# Substitutions in an antibody Fv against a Bacillota monooxygenase

The target is a monooxygenase from Bacillota: MNKGTAEGEKQMTVAEAIREYVNETEGLEFYEQEPEKGLGILVKGDNSYMETIMNLTKYFDDHNVDDVNMELEGMYVECQGDDTIVYFPELEAQL

The starting Fv, numbered sequentially along each chain (H: heavy, L: light, target residues unprefixed): VH: QVQLVQSGAEVKKPGASVKVSCKASGYTFTDYGIHWVRQAPGQGLEWMGYIFPGTGKAKYNEKFKGKATMTSDTSASTAYMELSSLRSDDTAVYYCARLFYLLSSGDAYWGQGTTVTVSS VL: DIVMTQSPSTLSASVGDRVTITCKASQSVLDLLAWYQQKPGKAPKLLISDASTLQSGVPSRFSGSGSGTEFTLTISSLQPDDFATYFCQQFMGPPKTFGQGTKLEIK

Co-folded model of the target and the binder:
Amino acid sequence: MNKGTAEGEKQMTVAEAIREYVNETEGLEFYEQEPEKGLGILVKGDNSYMETIMNLTKYFDDHNVDDVNMELEGMYVECQGDDTIVYFPELEAQL
Amino acid sequence: QVQLVQSGAEVKKPGASVKVSCKASGYTFTDYGIHWVRQAPGQGLEWMGYIFPGTGKAKYNEKFKGKATMTSDTSASTAYMELSSLRSDDTAVYYCARLFYLLSSGDAYWGQGTTVTVSS
Amino acid sequence: DIVMTQSPSTLSASVGDRVTITCKASQSVLDLLAWYQQKPGKAPKLLISDASTLQSGVPSRFSGSGSGTEFTLTISSLQPDDFATYFCQQFMGPPKTFGQGTKLEIK
Repeated sequence: MNKGTAEGEKQMTVAEAIREYVNETEGLEFYEQEPEKGLGILVKGDNSYMETIMNLTKYFDDHNVDDVNMELEGMYVECQGDDTIVYFPELEAQL
Repeated sequence: QVQLVQSGAEVKKPGASVKVSCKASGYTFTDYGIHWVRQAPGQGLEWMGYIFPGTGKAKYNEKFKGKATMTSDTSASTAYMELSSLRSDDTAVYYCARLFYLLSSGDAYWGQGTTVTVSS
Repeated sequence: DIVMTQSPSTLSASVGDRVTITCKASQSVLDLLAWYQQKPGKAPKLLISDASTLQSGVPSRFSGSGSGTEFTLTISSLQPDDFATYFCQQFMGPPKTFGQGTKLEIK
């Protein structure tokens, strides 16, 4: 167990980590048009969805986010024209 | 050393039910989904759905809703799939698997399969 | 549902041959495709993930290519151990469907 958090530090949830990552990353937006599908990330067409998911996974590792495998198990993608939407169906849509 | 060990072969009559077990070892059972895949004789593979034991939530291929029920017992590190109202076309080998998620460094681990034969 | 169609259904080949198996998706699955090998009475074994990523312990004679709707699995020099059935699987969306399989037989 060498992913310890300093005593008293608050653990970031998967949803919080996704929100921070999207807000900090050019070419990403939340996709809010179909909130019943869960938390959606719109990856604009000049950005790679594969690199986005790889970088997001690294972000989870860097911030010691727990329970990521559960959310990654249900994750899926849809094409939206030249763009891609990455859905986390068990997480609430961004408001 | 991840291992999935399934229950033994079953022979059933039409209308009966069967419950196949899948005991996991070598990893934290609650951290990964368990998928179920069937293979009818001489046929390809069909993805039936998965259960995530950490939450107990299951997601089903629409084709198998009402036929299959996926559950787990975390204290026994065991996943289950129950098939109801069996018909002869439910005859297949049923696999449990820990599959990779999207873009993971994806090892896949499969049980040995459970043959369910439905005959009158 | 995304339909995965493999071709050919059966392929006869000899040791040393180069063989190619094709998987076509009914809509784009981007790079989200895996290839499996299955021998009689055994569970499938993962060979390739994400269209082209060779899994650890899989011989380098196996390779995958393609994106979008068309994908290929290539065995550059067929070995006796390679006679098996091969399946593709897409991971784009649920359900995560398989191709119907390609049986590779000794000529």

All structures and binding effects here are computed predictions, and nothing has been measured.

## 1. L:P95->T

Should L:P95->T be made, recognition of the target is predicted to improve. Neither proline nor threonine makes a steady contact with the target from this CDR-L3 position, so the contacts don't explain the gain. Releasing proline's backbone constraint may help the loop present L:M92 to V77 and L:P94 to Y76. This variant becomes the working design.

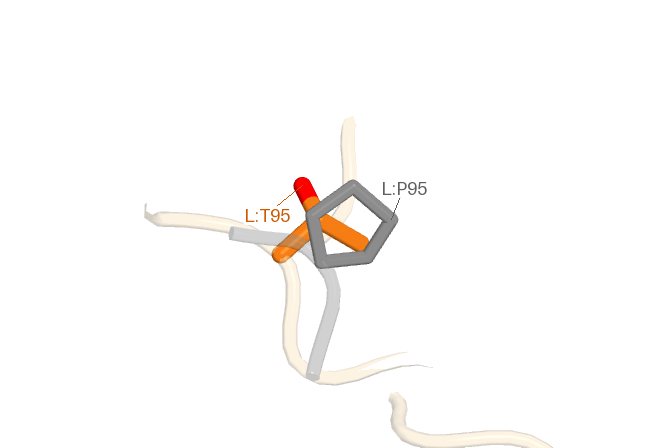
L:P95->T with the old side chain in gray and the new one in orange; target residues, blue in close-ups, are too distant to appear here. Throughout, dashed lines are the polar contacts of just the one model drawn; the text follows the consensus of the predictions, so the two can differ.

## 2. H:G33->N

Carrying H:G33->N, the binder is expected to attach far less firmly. In CDR-H1, H:G33 hydrogen bonds through its backbone to E73, a helical residue that H:H35 and H:Y50 also contact. The asparagine variant cannot be placed reliably on the target, so its contacts are unknown. A reasonable guess is that a side chain crowds the space around the glutamate. Glycine stays.

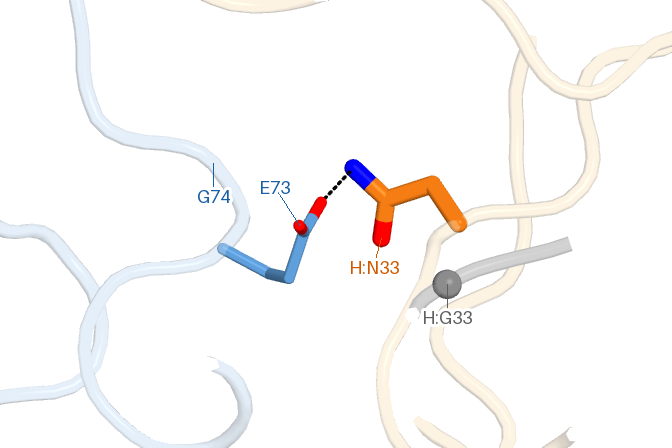
H:G33->N beside target residues E73 and G74.

## 3. H:K59->H

With H:K59->H, predicted binding comes out weaker than for the working design. This CDR-H2 lysine forms a salt bridge with E90 in a target loop. Histidine still reaches E90, lying against it and making a hydrogen bond, but it is mostly uncharged at neutral pH. Losing the charge pair is the likely cost, and lysine is kept.

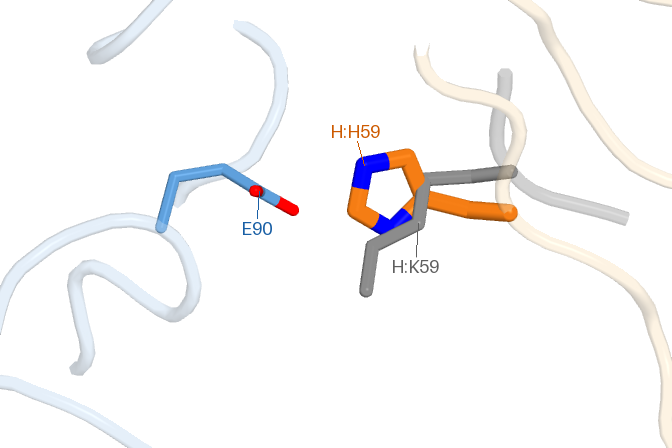
H:K59->H with target residue E90.

## 4. H:Y50->H

The H:Y50->H variant's modelled grip on the target is looser than before. The tyrosine in CDR-H2 rests against E73, whereas the smaller histidine only grazes E73 and G74. H:F52 trades its contact with N69 for one with G74, and H:H35 loses its hydrogen bond to E73. This suggests that the larger ring helps hold the glutamate where H:H35 can reach it. Tyrosine stays.

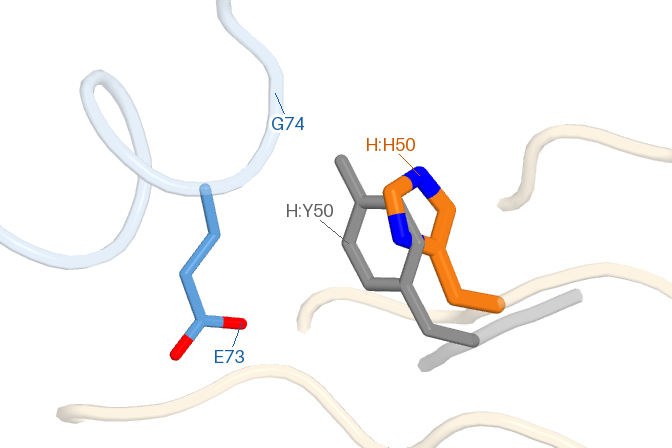
H:Y50->H near target residues E73 and G74.

## 5. L:M92->A

For the binder carrying L:M92->A, association with the target is predicted to be favored over the working design. This CDR-L3 position makes a backbone-to-backbone hydrogen bond with V77 in a target strand. Alanine keeps that bond while giving up methionine's packing against V77 and E78. In CDR-L1, L:S28 now meets C79, and L:L30 takes over from L:L32 against V77.

The backbone bond seems to be what matters here, and a small side chain may let the neighboring loop settle along the strand. L:A92 joins L:T95 in the working design.

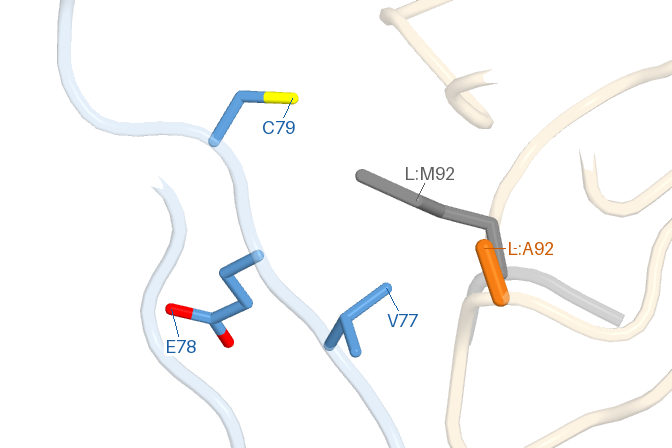
L:M92->A alongside target residues V77, E78 and C79.

## 6. H:G33->R

Should H:G33->R be made, recognition is predicted to deteriorate sharply. Arginine keeps the backbone hydrogen bond to E73, leans on that residue and forms a salt bridge with E90. H:D31 also gains packing against N69, while H:F52 exchanges N69 for E90. However, H:H35 and H:Y50 both lose E73. The added contacts apparently cannot pay for disturbing that arrangement, so the substitution is dropped.

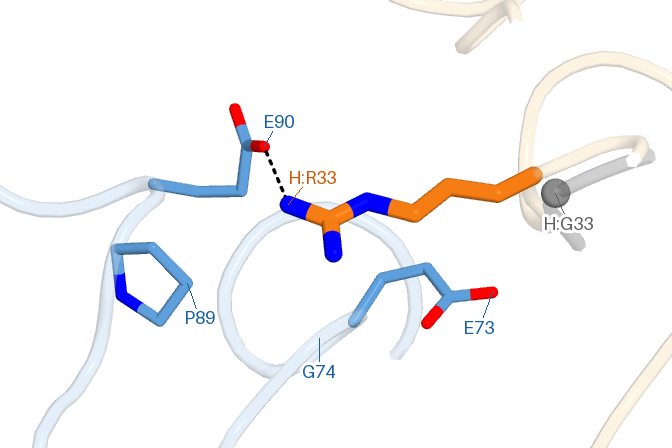
H:G33->R with target residues E73, G74, P89 and E90, the old binder superimposed on the new pose.

## 7. H:T55->F

Carrying H:T55->F, the binder is expected to attach about as firmly as before. Threonine and phenylalanine both rest against M70 from CDR-H2. An aromatic ring is often a good partner for methionine, but here it reaches no additional target residue, and threonine seems to supply enough contact already. The working design keeps H:T55.

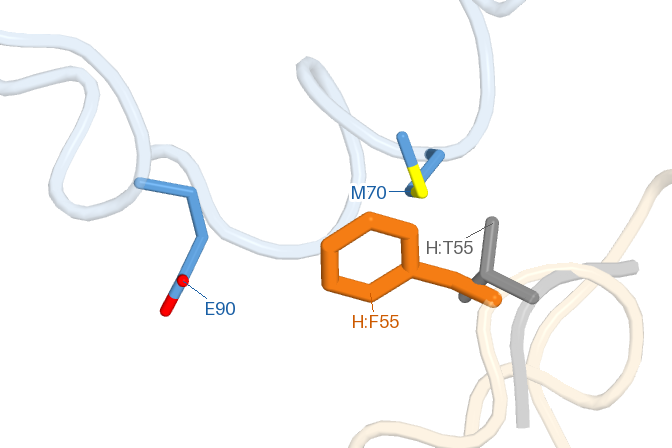
H:T55->F with target residues M70 and E90.

## 8. H:G33->Y

With H:G33->Y, computed binding comes out much weaker than for the working design. Tyrosine retains the backbone bond to E73 and spreads over M70, E73 and G74, and H:F100 gains contact with E73. As with arginine, though, H:H35 and H:Y50 let go of E73, and H:F52 leaves N69.

Polar, charged and aromatic replacements all fare badly, which points to a need for glycine's tiny size or its backbone freedom. H:G33 is retained.

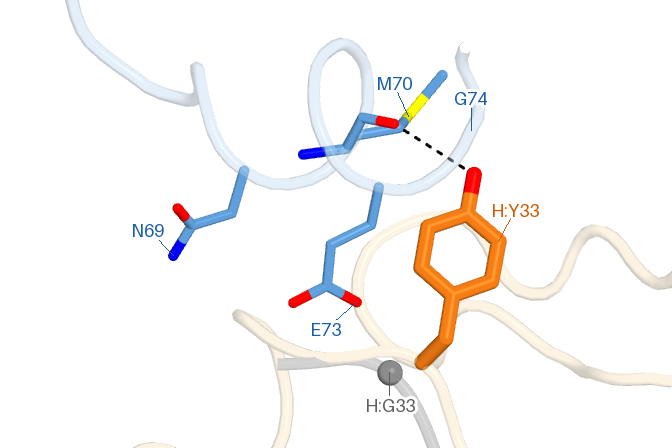
H:G33->Y among target residues N69, M70, E73 and G74.

## 9. H:D31->Y

The H:D31->Y variant's predicted grip is no tighter or looser than before. In the working design, this CDR-H1 residue hydrogen bonds to N69 through its backbone, which tyrosine does too. That probably explains the tolerance. Elsewhere, L:L30 loses V77 and L:D31 loses its hydrogen bond to Y49, without an evident net cost. The substitution is not carried forward.

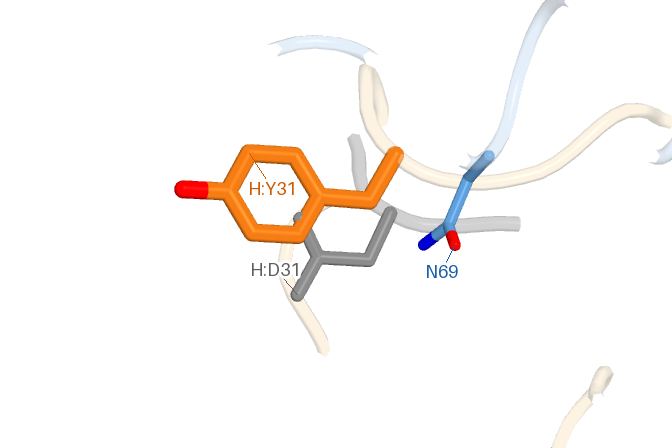
H:D31->Y next to target residue N69.

## 10. H:L103->F

For the binder carrying H:L103->F, modelled association is on par with the working design. Leucine in CDR-H3 touches I53, and phenylalanine extends that contact to Y49 and M50. Both side chains suit such a hydrophobic patch, but covering more of it brings no clear benefit. Leucine stays.

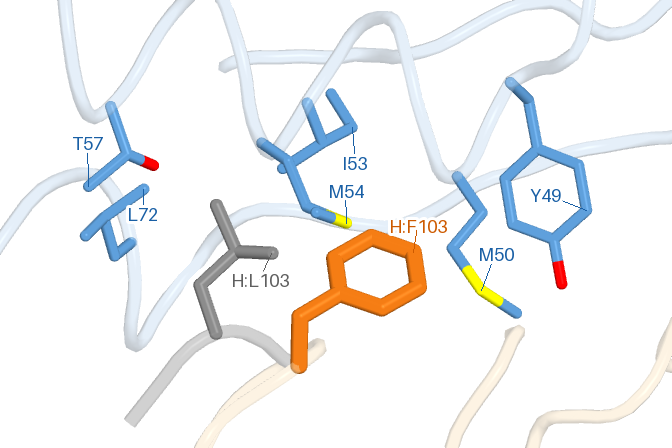
H:L103->F with target residues Y49, M50, I53, M54, T57 and L72.

## 11. H:H35->Y

Should H:H35->Y be made, recognition is expected to deteriorate greatly. Like histidine, tyrosine hydrogen bonds to E73 from this CDR-H1 position. L:K96 gains a hydrogen bond to the backbone of M75, while L:D31 loses its bond to Y49.

Those changes don't account for so large a drop. Perhaps the longer tyrosine can bond to E73 only by straining the fit around it. Histidine is kept.

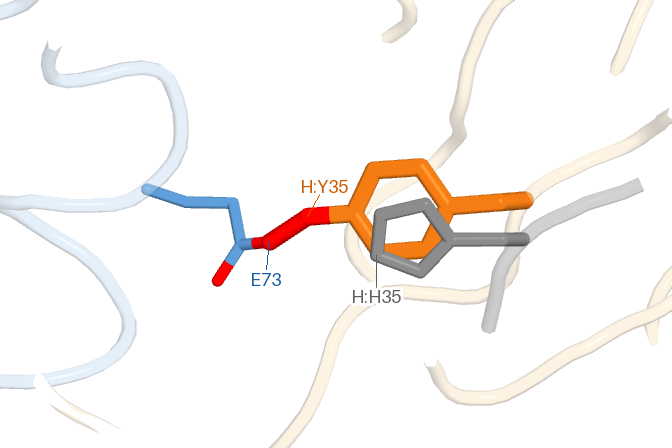
H:H35->Y with target residue E73.

## 12. H:F52->I

Carrying H:F52->I, the binder is predicted to attach with roughly equal firmness. Phenylalanine in CDR-H2 lies against N69 and M70, whereas isoleucine contacts M70, E73 and E90. H:D31 gains a backbone-to-backbone hydrogen bond with M70, and H:Y32 bonds to N69.

On the other side of the ledger, H:D31 approaches the like-charged D67, H:K57 loses its salt bridge with E90, and L:S28 and L:L30 both leave C79. The gains and losses appear to cancel, and the working design is unchanged.

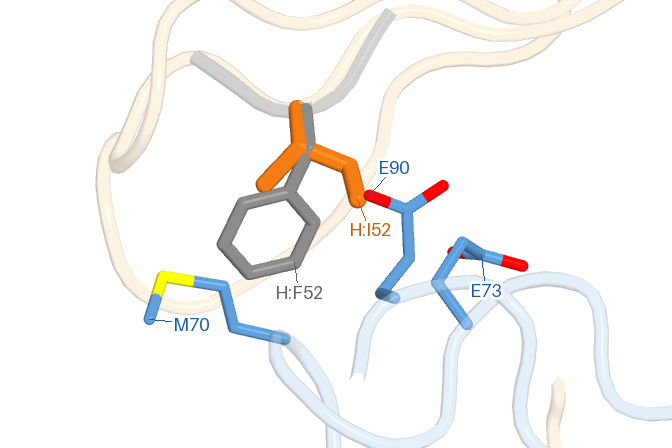
H:F52->I with target residues M70, E73 and E90, the old binder superimposed on the new pose.

## 13. H:F52->A

With H:F52->A, predicted binding comes out about equal to the working design. Alanine still touches M70, though not N69, and the binder shifts on the target. As with isoleucine, H:D31 bonds to the M70 backbone and nears D67, while H:Y32 bonds to N69. The H:K57 salt bridge goes, along with the contacts of H:T55 with M70 and L:S28 with C79.

The ring therefore looks dispensable, possibly because the new CDR-H1 hydrogen bonds compensate. With nothing gained overall, phenylalanine stays.

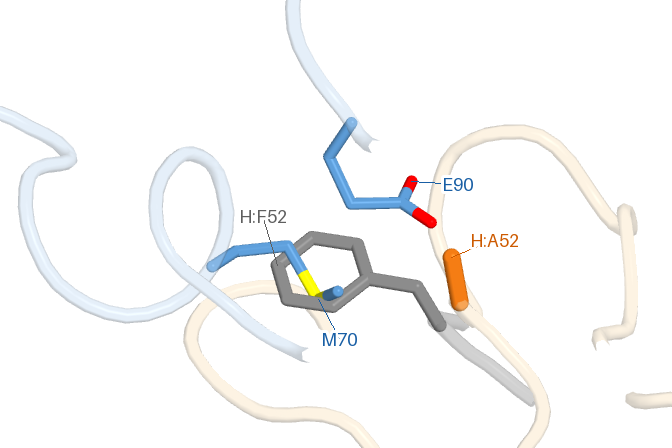
H:F52->A with target residues M70 and E90, the old binder overlaid on the new pose.

## 14. L:A92->F

The L:A92->F variant's computed grip is far looser than before. Phenylalanine presses against V77, but the backbone hydrogen bond that both methionine and alanine make is gone. So are the contacts of L:S28 with C79 and L:L30 with V77, which arrived with alanine. A rigid, bulky ring plausibly holds the light chain away from the strand, where flexible methionine can still allow the backbones to pair. Alanine remains.

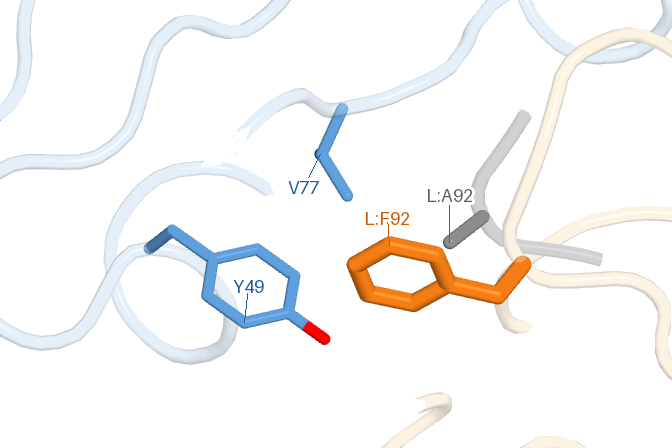
L:A92->F near target residues Y49 and V77.

## 15. L:L32->M

For the binder carrying L:L32->M, predicted association is on par with the working design. Methionine preserves this CDR-L1 position's contact with Y49 and adds V77. In CDR-H3, H:F100 replaces H:Y101 against E73, and H:L102 picks up L72. One medium-sized hydrophobic side chain seems to serve as well as the other, and leucine is retained.

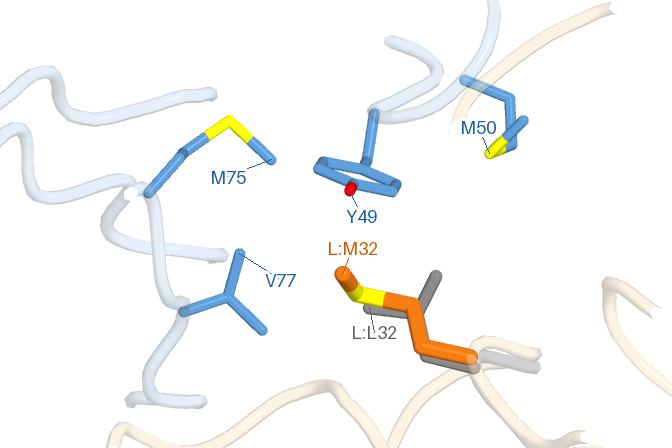
L:L32->M with target residues Y49, M50, M75 and V77.

## 16. H:D31->T

Should H:D31->T be made, recognition is expected to continue essentially unaltered. The backbone hydrogen bond to N69 persists, and added contacts of H:L102 with L72 and L:D31 with M50 make no clear difference. Aspartate, tyrosine and threonine perform alike at H:31, as one would expect of a position that works through its main chain. Aspartate stays.

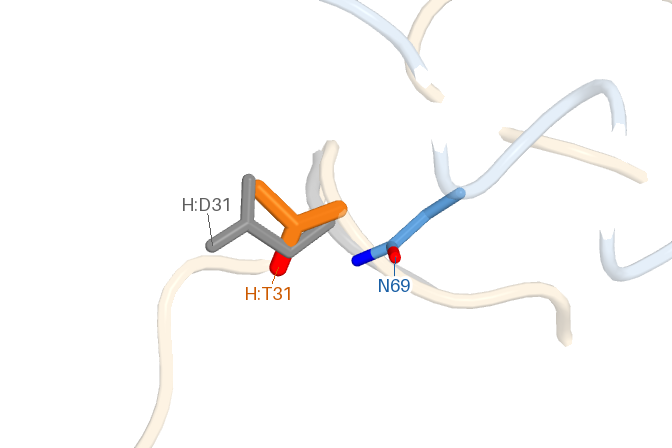
H:D31->T beside target residue N69.

## 17. H:D107->F

Carrying H:D107->F, the binder is predicted to attach more firmly. Neither residue touches the target steadily from this CDR-H3 position, but contacts change elsewhere. H:L102 moves from M75 to N69 and E73, and H:K57 gains M70, while H:Y101 loses E73 and L:L30 loses V77.

The benefit is presumably indirect. Replacing a charge with an aromatic ring may reshape CDR-H3, although the contacts don't establish which change helps. H:F107 enters the working design.

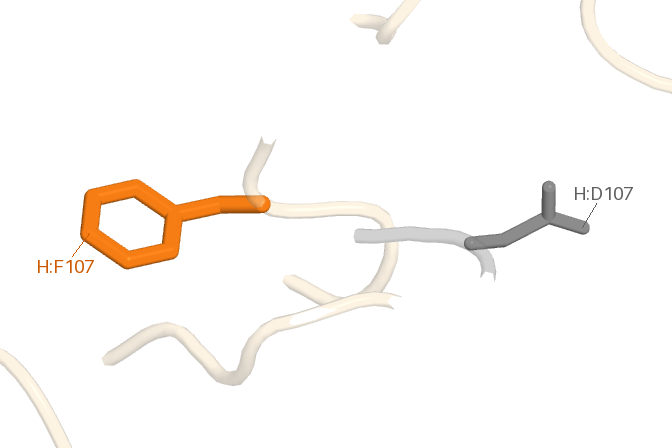
H:D107->F with the old binder overlaid on the new pose and no target residue near enough to be drawn.

## The resulting design and what the target wants

The best design combines L:P95->T/L:M92->A/H:D107->F and is predicted to bind far better than the start, with a confidently modelled interface.

Its sequence: VH: QVQLVQSGAEVKKPGASVKVSCKASGYTFTDYGIHWVRQAPGQGLEWMGYIFPGTGKAKYNEKFKGKATMTSDTSASTAYMELSSLRSDDTAVYYCARLFYLLSSGFAYWGQGTTVTVSS VL: DIVMTQSPSTLSASVGDRVTITCKASQSVLDLLAWYQQKPGKAPKLLISDASTLQSGVPSRFSGSGSGTEFTLTISSLQPDDFATYFCQQFAGPTKTFGQGTKLEIK

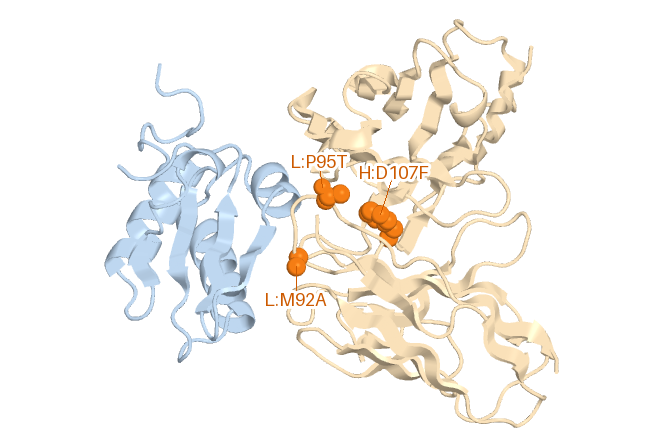
The whole complex, with the target in pale blue, the binder in pale orange and the side chains of L:T95, L:A92 and H:F107 as orange spheres.

The predictions favor a close fit around E73: glycine at H:33 for a backbone hydrogen bond without side-chain bulk, histidine at H:35 for a hydrogen bond, and tyrosine at H:50 for packing. At the target strand, they favor a small residue at L:92 that leaves its backbone free to pair with V77. Near E90, lysine is preferred to histidine at H:59, although in the final model it is H:K57 that holds the salt bridge.

The surrounding packing is more forgiving. Y49 accepts leucine or methionine at L:32, and I53 accepts leucine or phenylalanine at H:103. H:52 and H:55 tolerate quite different sizes against M70, and H:31 reaches N69 with each side chain tried. Away from direct contact, the predictions favor threonine at L:95 and phenylalanine at H:107, probably through loop shape.

The things to avoid are a side chain at H:33, tyrosine at H:35, histidine at H:50 or H:59, and a bulky ring at L:92. Extra contacts are not predicted to pay off when they cost the hydrogen bonds to E73 or V77.